# Antibody mutations against a RelE/StbE family toxin

A lone tryptophan stood out in the target site, on a strand near a phenylalanine and a tyrosine, with charged loops nearby. The target was a bacterial type II toxin-antitoxin mRNA interferase toxin of the RelE/StbE family, and the binder was an antibody Fv.

Target sequence: MVLFLTKTFQKNFQKLPKNIQTKVENSLRKIHLNPYTGKKLLGELEGEFSFRLGKYRIIYFIYREKNIWIETVRHRKDVYKKK

Starting Fv: VH: EVKLEESGGGLVQPGGSMKLSCAASGFTFELRFMDWVRQSPEKGLEWVAEIAAEKYNYAIHYAESVKGRFTVSRDDSKSSVYLQMNSLRAEDTGIYYCSGYFFKYWGQGTLVTVSA VL: QVVLTQSPGIMSASPGEKVTITCSASSSVSYMYWFQQKPGTSPKLWIYSTSKLASGVPARFRGSGSGTSYSLTISRMEAEDAATYYCQQRSSEEITFGGGTKLEIK

In silico complex, binder last:
């Protein structure tokens, strides 16, 4: 199981307070151990999931079971964005 | 109307080279994985290569049978995907399909014949 | 490498007959995908994520299975269902297809 961090995630992650960064890191470990622990997103892309972390959401993509792409971390109010 | 249109096939001798192109329209090409799949009477459907979207760093995967000989690439500004085929062998003969969005969309295919 | 073995390789069915096509994987996969192909045409995605019908696929089709054993079932064969069906897995580094099952109408 390989976990990949996108450029978008890395930018958003670096802007977070350090205590939230630690919680995000712990959440990534949970996703790595059980990739299907998040809520499956309906819509255009198969394999997109949302992991809840308080006011934040970690959006990730599972492909070929062994490849987990961490797409972004964003505030709950920002999850629904056009584009 | 989604459209995938392959081109560049033809007759080539063993050891030769050929580049296939696939022009896409009618969907968000820049957001989608794109694949090459070939078909022959002997081997049926055979996946060849896949290239991811930019947000996944254009990650590339090849079938073992073509690694080191084939190169997949894409140009999002032209909504196109390409397959450079080198050191061609008789067993590479077949109809080559461009497929997109996790095999939801398919072109009509282009015939590649590798024969002396 | 995950090898997919389809059974049978070829079969015939009369109109109204129940048809079952199987796909066996050499190691466990999470989902199975099915494609329909008629002569002179490209494959069409038919069933995705094991059991979900692609757009326009008649409700008489059903996909099922888990682990290493998957199937495509037609509850009542119709003439238009005559085609070759391929299973596909996407769980391994290499994406692989089954050898196909040619389904003919009697």

Every structure and outcome here came from computational prediction, and none was measured at the bench. Each candidate added one mutation to the template, the best design up to that point. Binder residues are marked VH or VL, and unmarked residues belong to the target. Numbering is sequential along each chain, with no antibody scheme applied.

## R to I at VL position 90

Predicted binding was unchanged by this CDR-L3 mutation. The arginine had only grazed R64, and isoleucine grazed R64 and E65. VH H61 lost contact with R64 at no apparent cost, and the starting design remained the template.

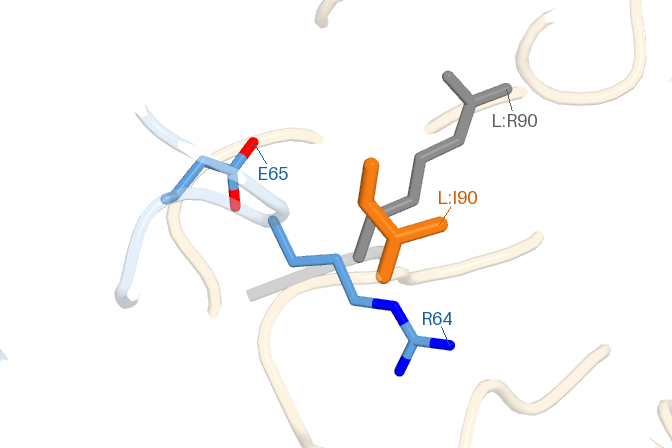
R to I at VL position 90 near R64 and E65, with the old side chain gray, the new one orange and target residues blue. Throughout, dashed lines are the polar contacts of just the one model drawn; only those that persist from model to model count as bonds in the text.

## E to G at VH position 50

Glycine in this CDR-H2 position scored below the template. The glutamate had lain against Y63, hydrogen-bonded to it and formed a salt bridge with R64. Glycine could supply none of this, which probably explained why the model found no reliable binding arrangement.

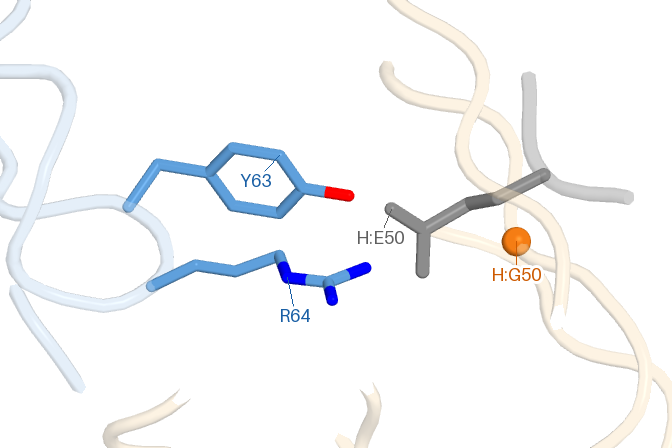
E to G at VH position 50, with Y63 and R64.

## Y to G at VL position 48

This framework mutation was predicted to be tolerated. Neither residue touched the target consistently, although VH Y101 lost its contact with L45. With no gain, the tyrosine stayed.

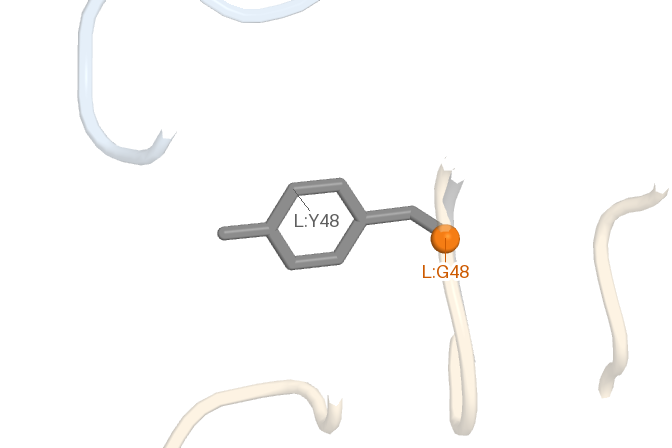
Y to G at VL position 48, with the old binder overlaid on the new pose and no target residue close enough to draw.

## Y to D at VH position 56

The modelled interaction got weaker with aspartate in this CDR-H2 position. Tyrosine had rested against F61 and W69 and hydrogen-bonded to E71, while the candidate had no dependable pose. Losing the ring and placing an acid near E71 could both have contributed.

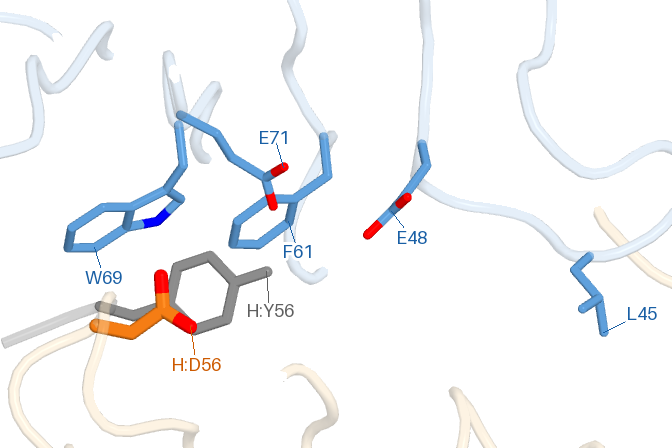
Y to D at VH position 56, with F61, W69 and E71.

## E to D at VL position 93

Shortening this CDR-L3 acid left predicted binding about the same. Glutamate had only brushed R64, whereas aspartate met K66 and hydrogen-bonded to R64 through its own backbone. These contacts brought no clear benefit, and the mutation was not kept.

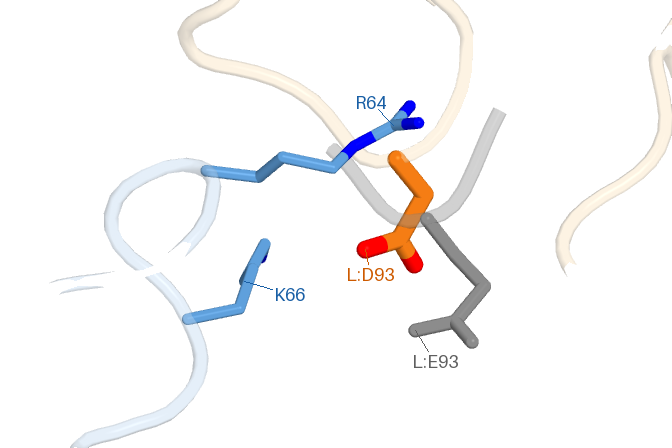
E to D at VL position 93, with R64 and K66.

## R to I at VH position 32

Isoleucine in this CDR-H1 position was predicted to be damaging. The arginine had made only a glancing contact with L45, yet the candidate could not be placed with confidence. That contact did not explain the loss, though a positive charge may have suited this acidic part of the target.

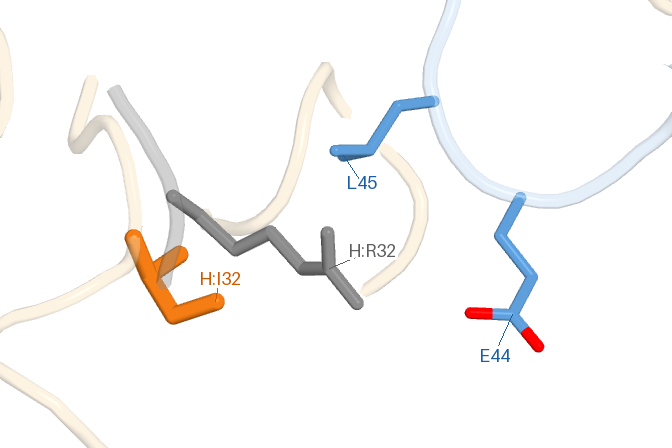
R to I at VH position 32, with E44 and L45.

## Y to I at VH position 56

Predicted binding was reduced with isoleucine, and the pose was again uncertain. A hydrophobic side chain alone evidently did not replace tyrosine. Its broad ring against F61 and W69, or its hydrogen bond to E71, probably mattered.

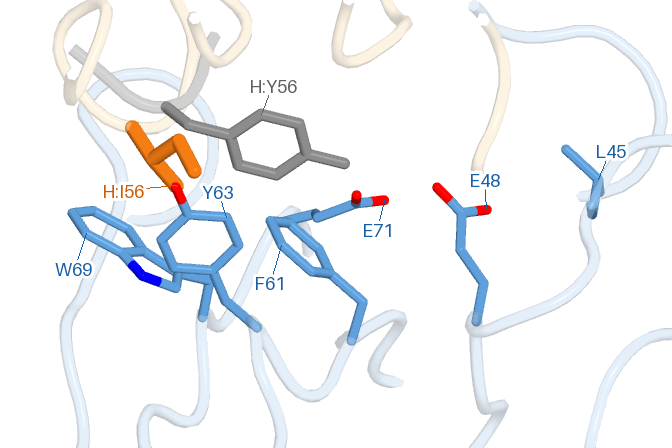
Y to I at VH position 56, with F61, Y63, W69 and E71.

## K to D at VH position 55

This CDR-H2 charge reversal was predicted to be advantageous. Lysine had scarcely reached T6 and E71. Aspartate sat against T6 and hydrogen-bonded to the backbone of K7 and T8 and to the T8 side chain. These residues begin a helix, where exposed backbone NH groups typically welcome a short acid.

VH E54 also gained a salt bridge with K7, VH Y56 reached T6 and VH F102 reached L45, while VH H61 left R64. The candidate became the template.

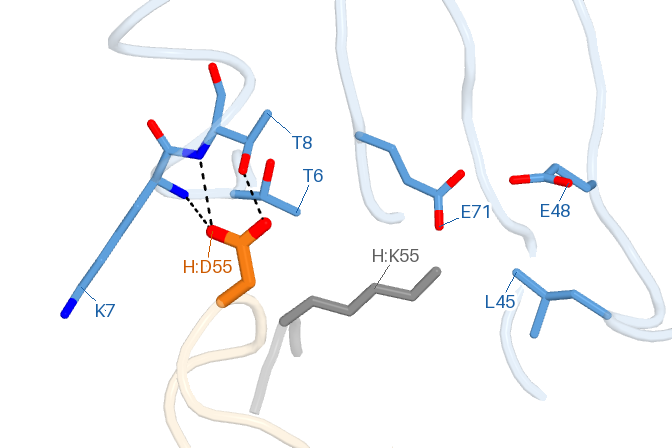
K to D at VH position 55, with T6, K7 and T8.

## R to I at VL position 90, with VH D55 present

This time the mutation scored far below the template. The arginine still only skimmed R64, but its replacement left no credible pose. The contacts did not explain why the same mutation fared so differently on the earlier template.

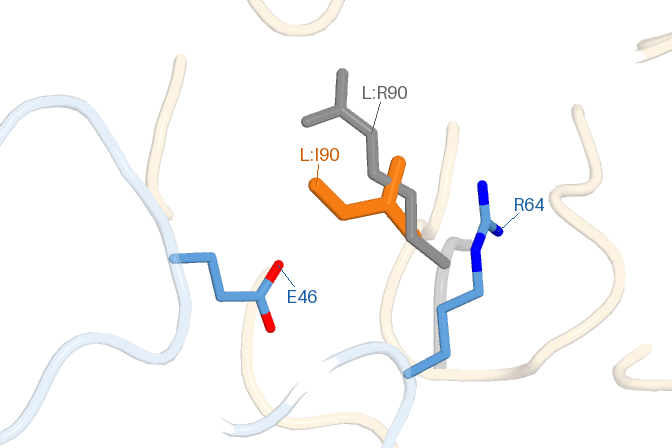
R to I at VL position 90, with E46 and R64.

## D to R at VH position 55

Predicted binding was weaker with arginine. It made only faint contact with T6, and the hydrogen bonds to K7 and T8 disappeared, as did the VH E54 salt bridge. Gains around Y63 and R64 did not compensate. Both lysine and arginine had now trailed aspartate, suggesting that the helix start preferred a small hydrogen-bond acceptor.

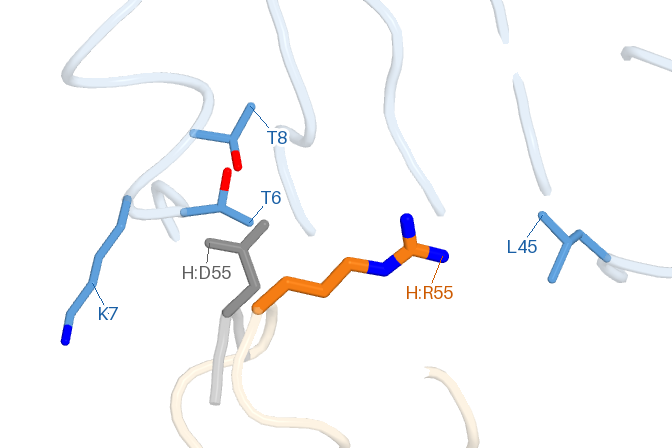
D to R at VH position 55, with T6, K7 and T8.

## S to R at VL position 91

This CDR-L3 candidate scored level with the template and was not carried forward. Serine had lightly touched R64 and E65. Arginine lay against E65 but formed no salt bridge despite the opposite charges.

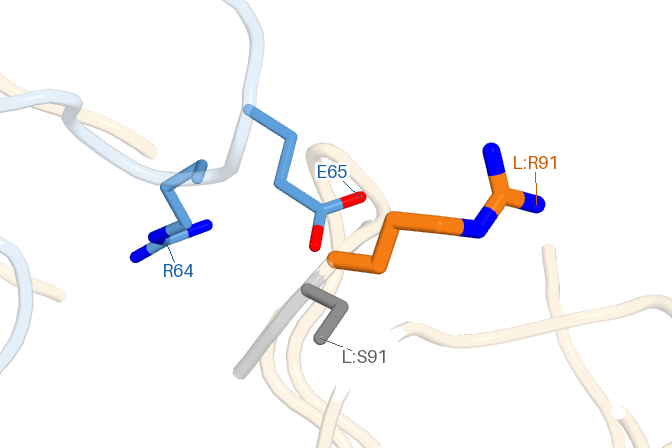
S to R at VL position 91, with R64 and E65.

## K to D at VH position 104

The modelled interaction got much weaker with this CDR-H3 mutation. Lysine had formed a salt bridge with E44, and with aspartate no convincing complex emerged. Attraction to the acidic loop had probably turned into repulsion.

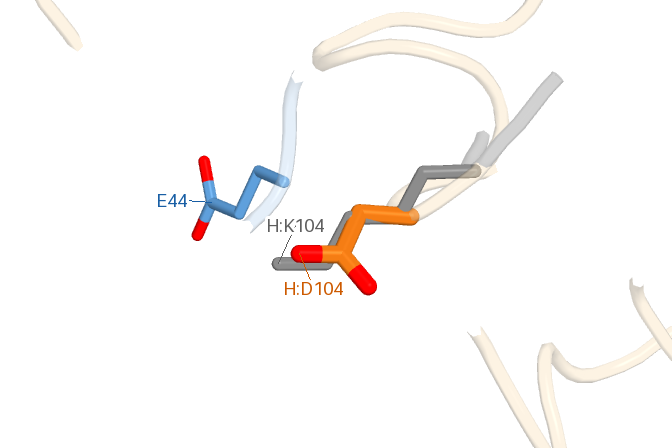
K to D at VH position 104, with E44.

## K to F at VL position 52

Predicted binding was greatly improved by this CDR-L2 mutation. The lysine had no lasting target contact in the template, and in the starting design it had sat near the like-charged K40. Phenylalanine nestled against K40, plausibly offering its hydrocarbon stem a neutral surface.

The pose also shifted, so the gain may not have been purely local. VH R32 formed salt bridges with E48 and E71, and VH T28 met K82. The VH E54 salt bridge was lost, along with hydrogen bonds from VH D55 to the T8 backbone and from VH Y56 to E71. This became the new template.

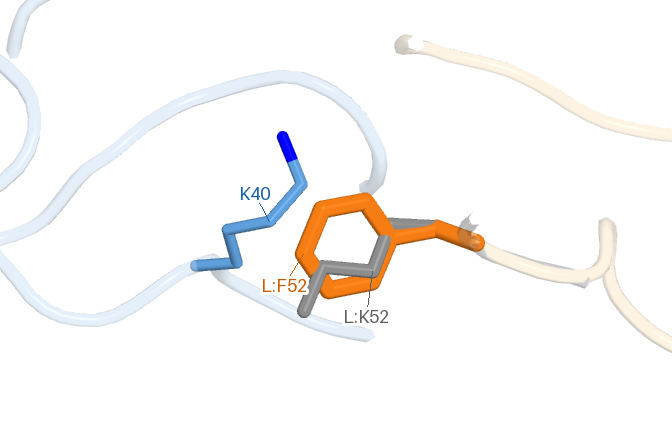
K to F at VL position 52 beside K40, with the old binder overlaid on the new pose.

## Y to R at VH position 56

Arginine was predicted to be highly damaging here. Tyrosine had spanned T6, F61 and W69, but arginine kept only W69. Amid other rearrangements, VH F33 lost F61 and VH D55 lost its hydrogen bond to T8. Together with aspartate and isoleucine, this pointed to a need for the aromatic ring.

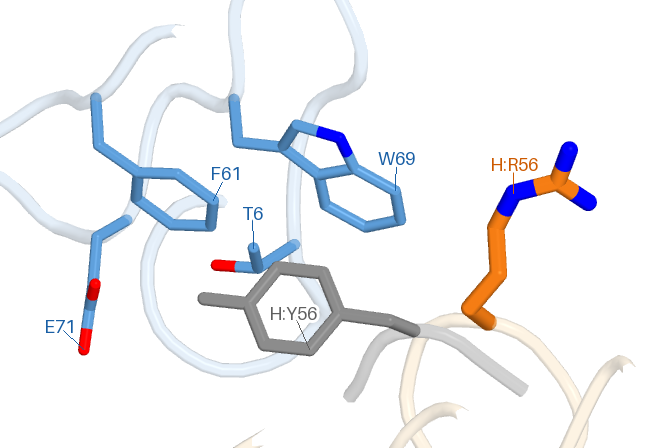
Y to R at VH position 56, with T6, F61, W69 and E71.

## E to Y at VL position 93

Tyrosine scored far below the template. Both residues hydrogen-bonded to R64 through their own backbone, so the cost seemed to lie elsewhere. VL S30 and VL Y31 left E65 for other contacts, and VH F33 lost F61. Since aspartate had been tolerated earlier, added bulk or lost negative charge may have unsettled the fit.

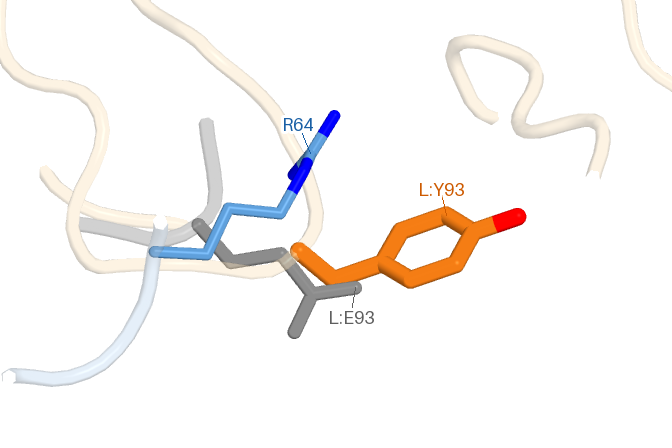
E to Y at VL position 93, with R64.

## S to E at VL position 91

Predicted binding was stronger with glutamate. Serine had hydrogen-bonded to E65, whereas glutamate lay along E65 and K66 and made a backbone hydrogen bond to K66. VL Y48 gained a hydrogen bond to K40, and VL S30 left E65.

Arginine had brought no gain on an earlier template, so length alone seemed insufficient. The acid may have suited K66, although no salt bridge appeared. The candidate took over as the template.

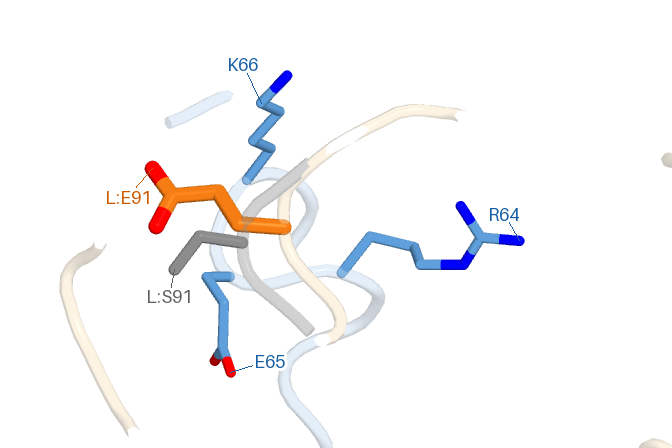
S to E at VL position 91, with R64, E65 and K66.

## Y to H at VH position 101

Histidine in this CDR-H3 position reduced predicted binding. It kept a hydrogen bond to E48 and added one to the E44 backbone, but lacked tyrosine's close packing against E48. VL E91 also lost its packing against K66. The larger ring was apparently worth more than the added bond.

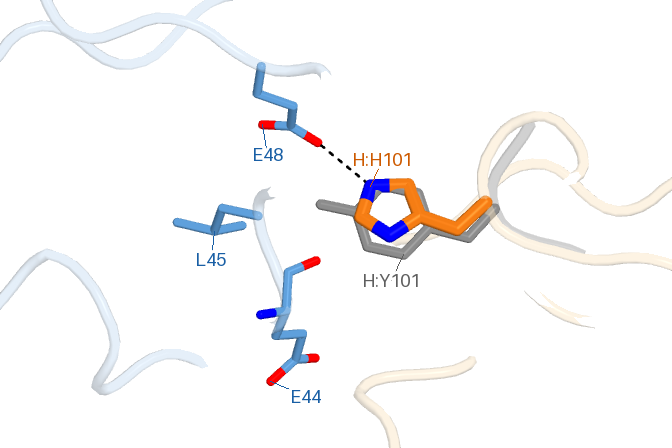
Y to H at VH position 101, with E44, L45 and E48.

## R to G at VL position 90

Predicted binding was much weaker with glycine. Both residues only grazed R64 and E65, but VL Y33 lost its hold on E65 and VH F33 lost F61. New contacts, including a VL E91 salt bridge with K66, did not offset this. The arginine may have supported the loop's shape, though its tolerated replacement in the starting design left that uncertain.

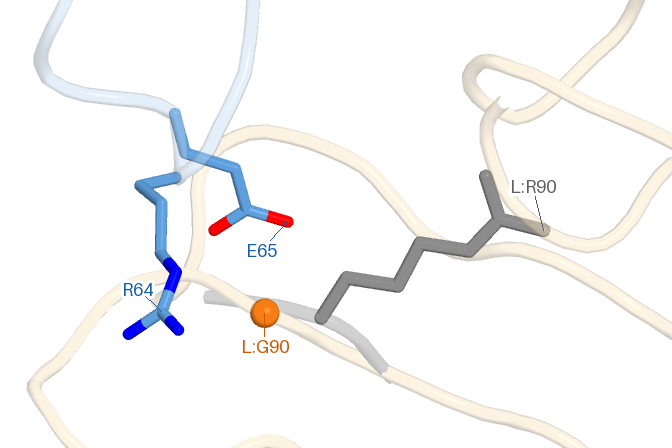
R to G at VL position 90, with R64 and E65.

## The final design and what the target wanted

The best design carried K to D at VH position 55, K to F at VL position 52 and S to E at VL position 91. It scored far above the start, with a confidently predicted interface.

Final Fv: VH: EVKLEESGGGLVQPGGSMKLSCAASGFTFELRFMDWVRQSPEKGLEWVAEIAAEDYNYAIHYAESVKGRFTVSRDDSKSSVYLQMNSLRAEDTGIYYCSGYFFKYWGQGTLVTVSA VL: QVVLTQSPGIMSASPGEKVTITCSASSSVSYMYWFQQKPGTSPKLWIYSTSFLASGVPARFRGSGSGTSYSLTISRMEAEDAATYYCQQRESEEITFGGGTKLEIK

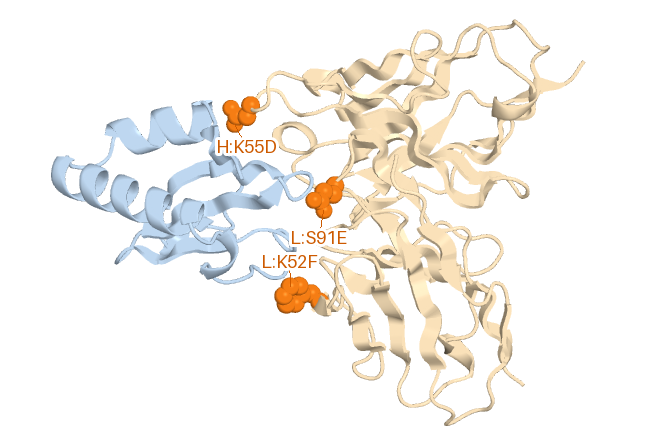
The final complex, with the target pale blue, the binder pale orange and the side chains that differ from the start as orange spheres.

The predictions favored aromatic rings over the target's strands, with VH Y56 on F61 and W69, and VH F33 and VH F102, both untested, on F61 and Y63. They favored acids at VH 50 for Y63 and R64, and at VH 55 for the helix start. The acidic patch suited VH R32 against E48 and E71, VH Y101 against E48, and VH K104 at the backbone of E44 and E46.

In VL, the predictions favored phenylalanine at position 52 beside K40 and glutamate at position 91 along E65 and K66. VL Y31 and VL Y33 also held E65, while the backbone of VL S92 and VL E93 engaged R64.

The changes to avoid were bases at VH 55, an acid at VH 104, loss of the ring at VH 56, a smaller ring at VH 101 and tyrosine at VL 93. The predictions also favored keeping VH R32 and VL R90, whose replacement could be costly even when their direct contacts were faint.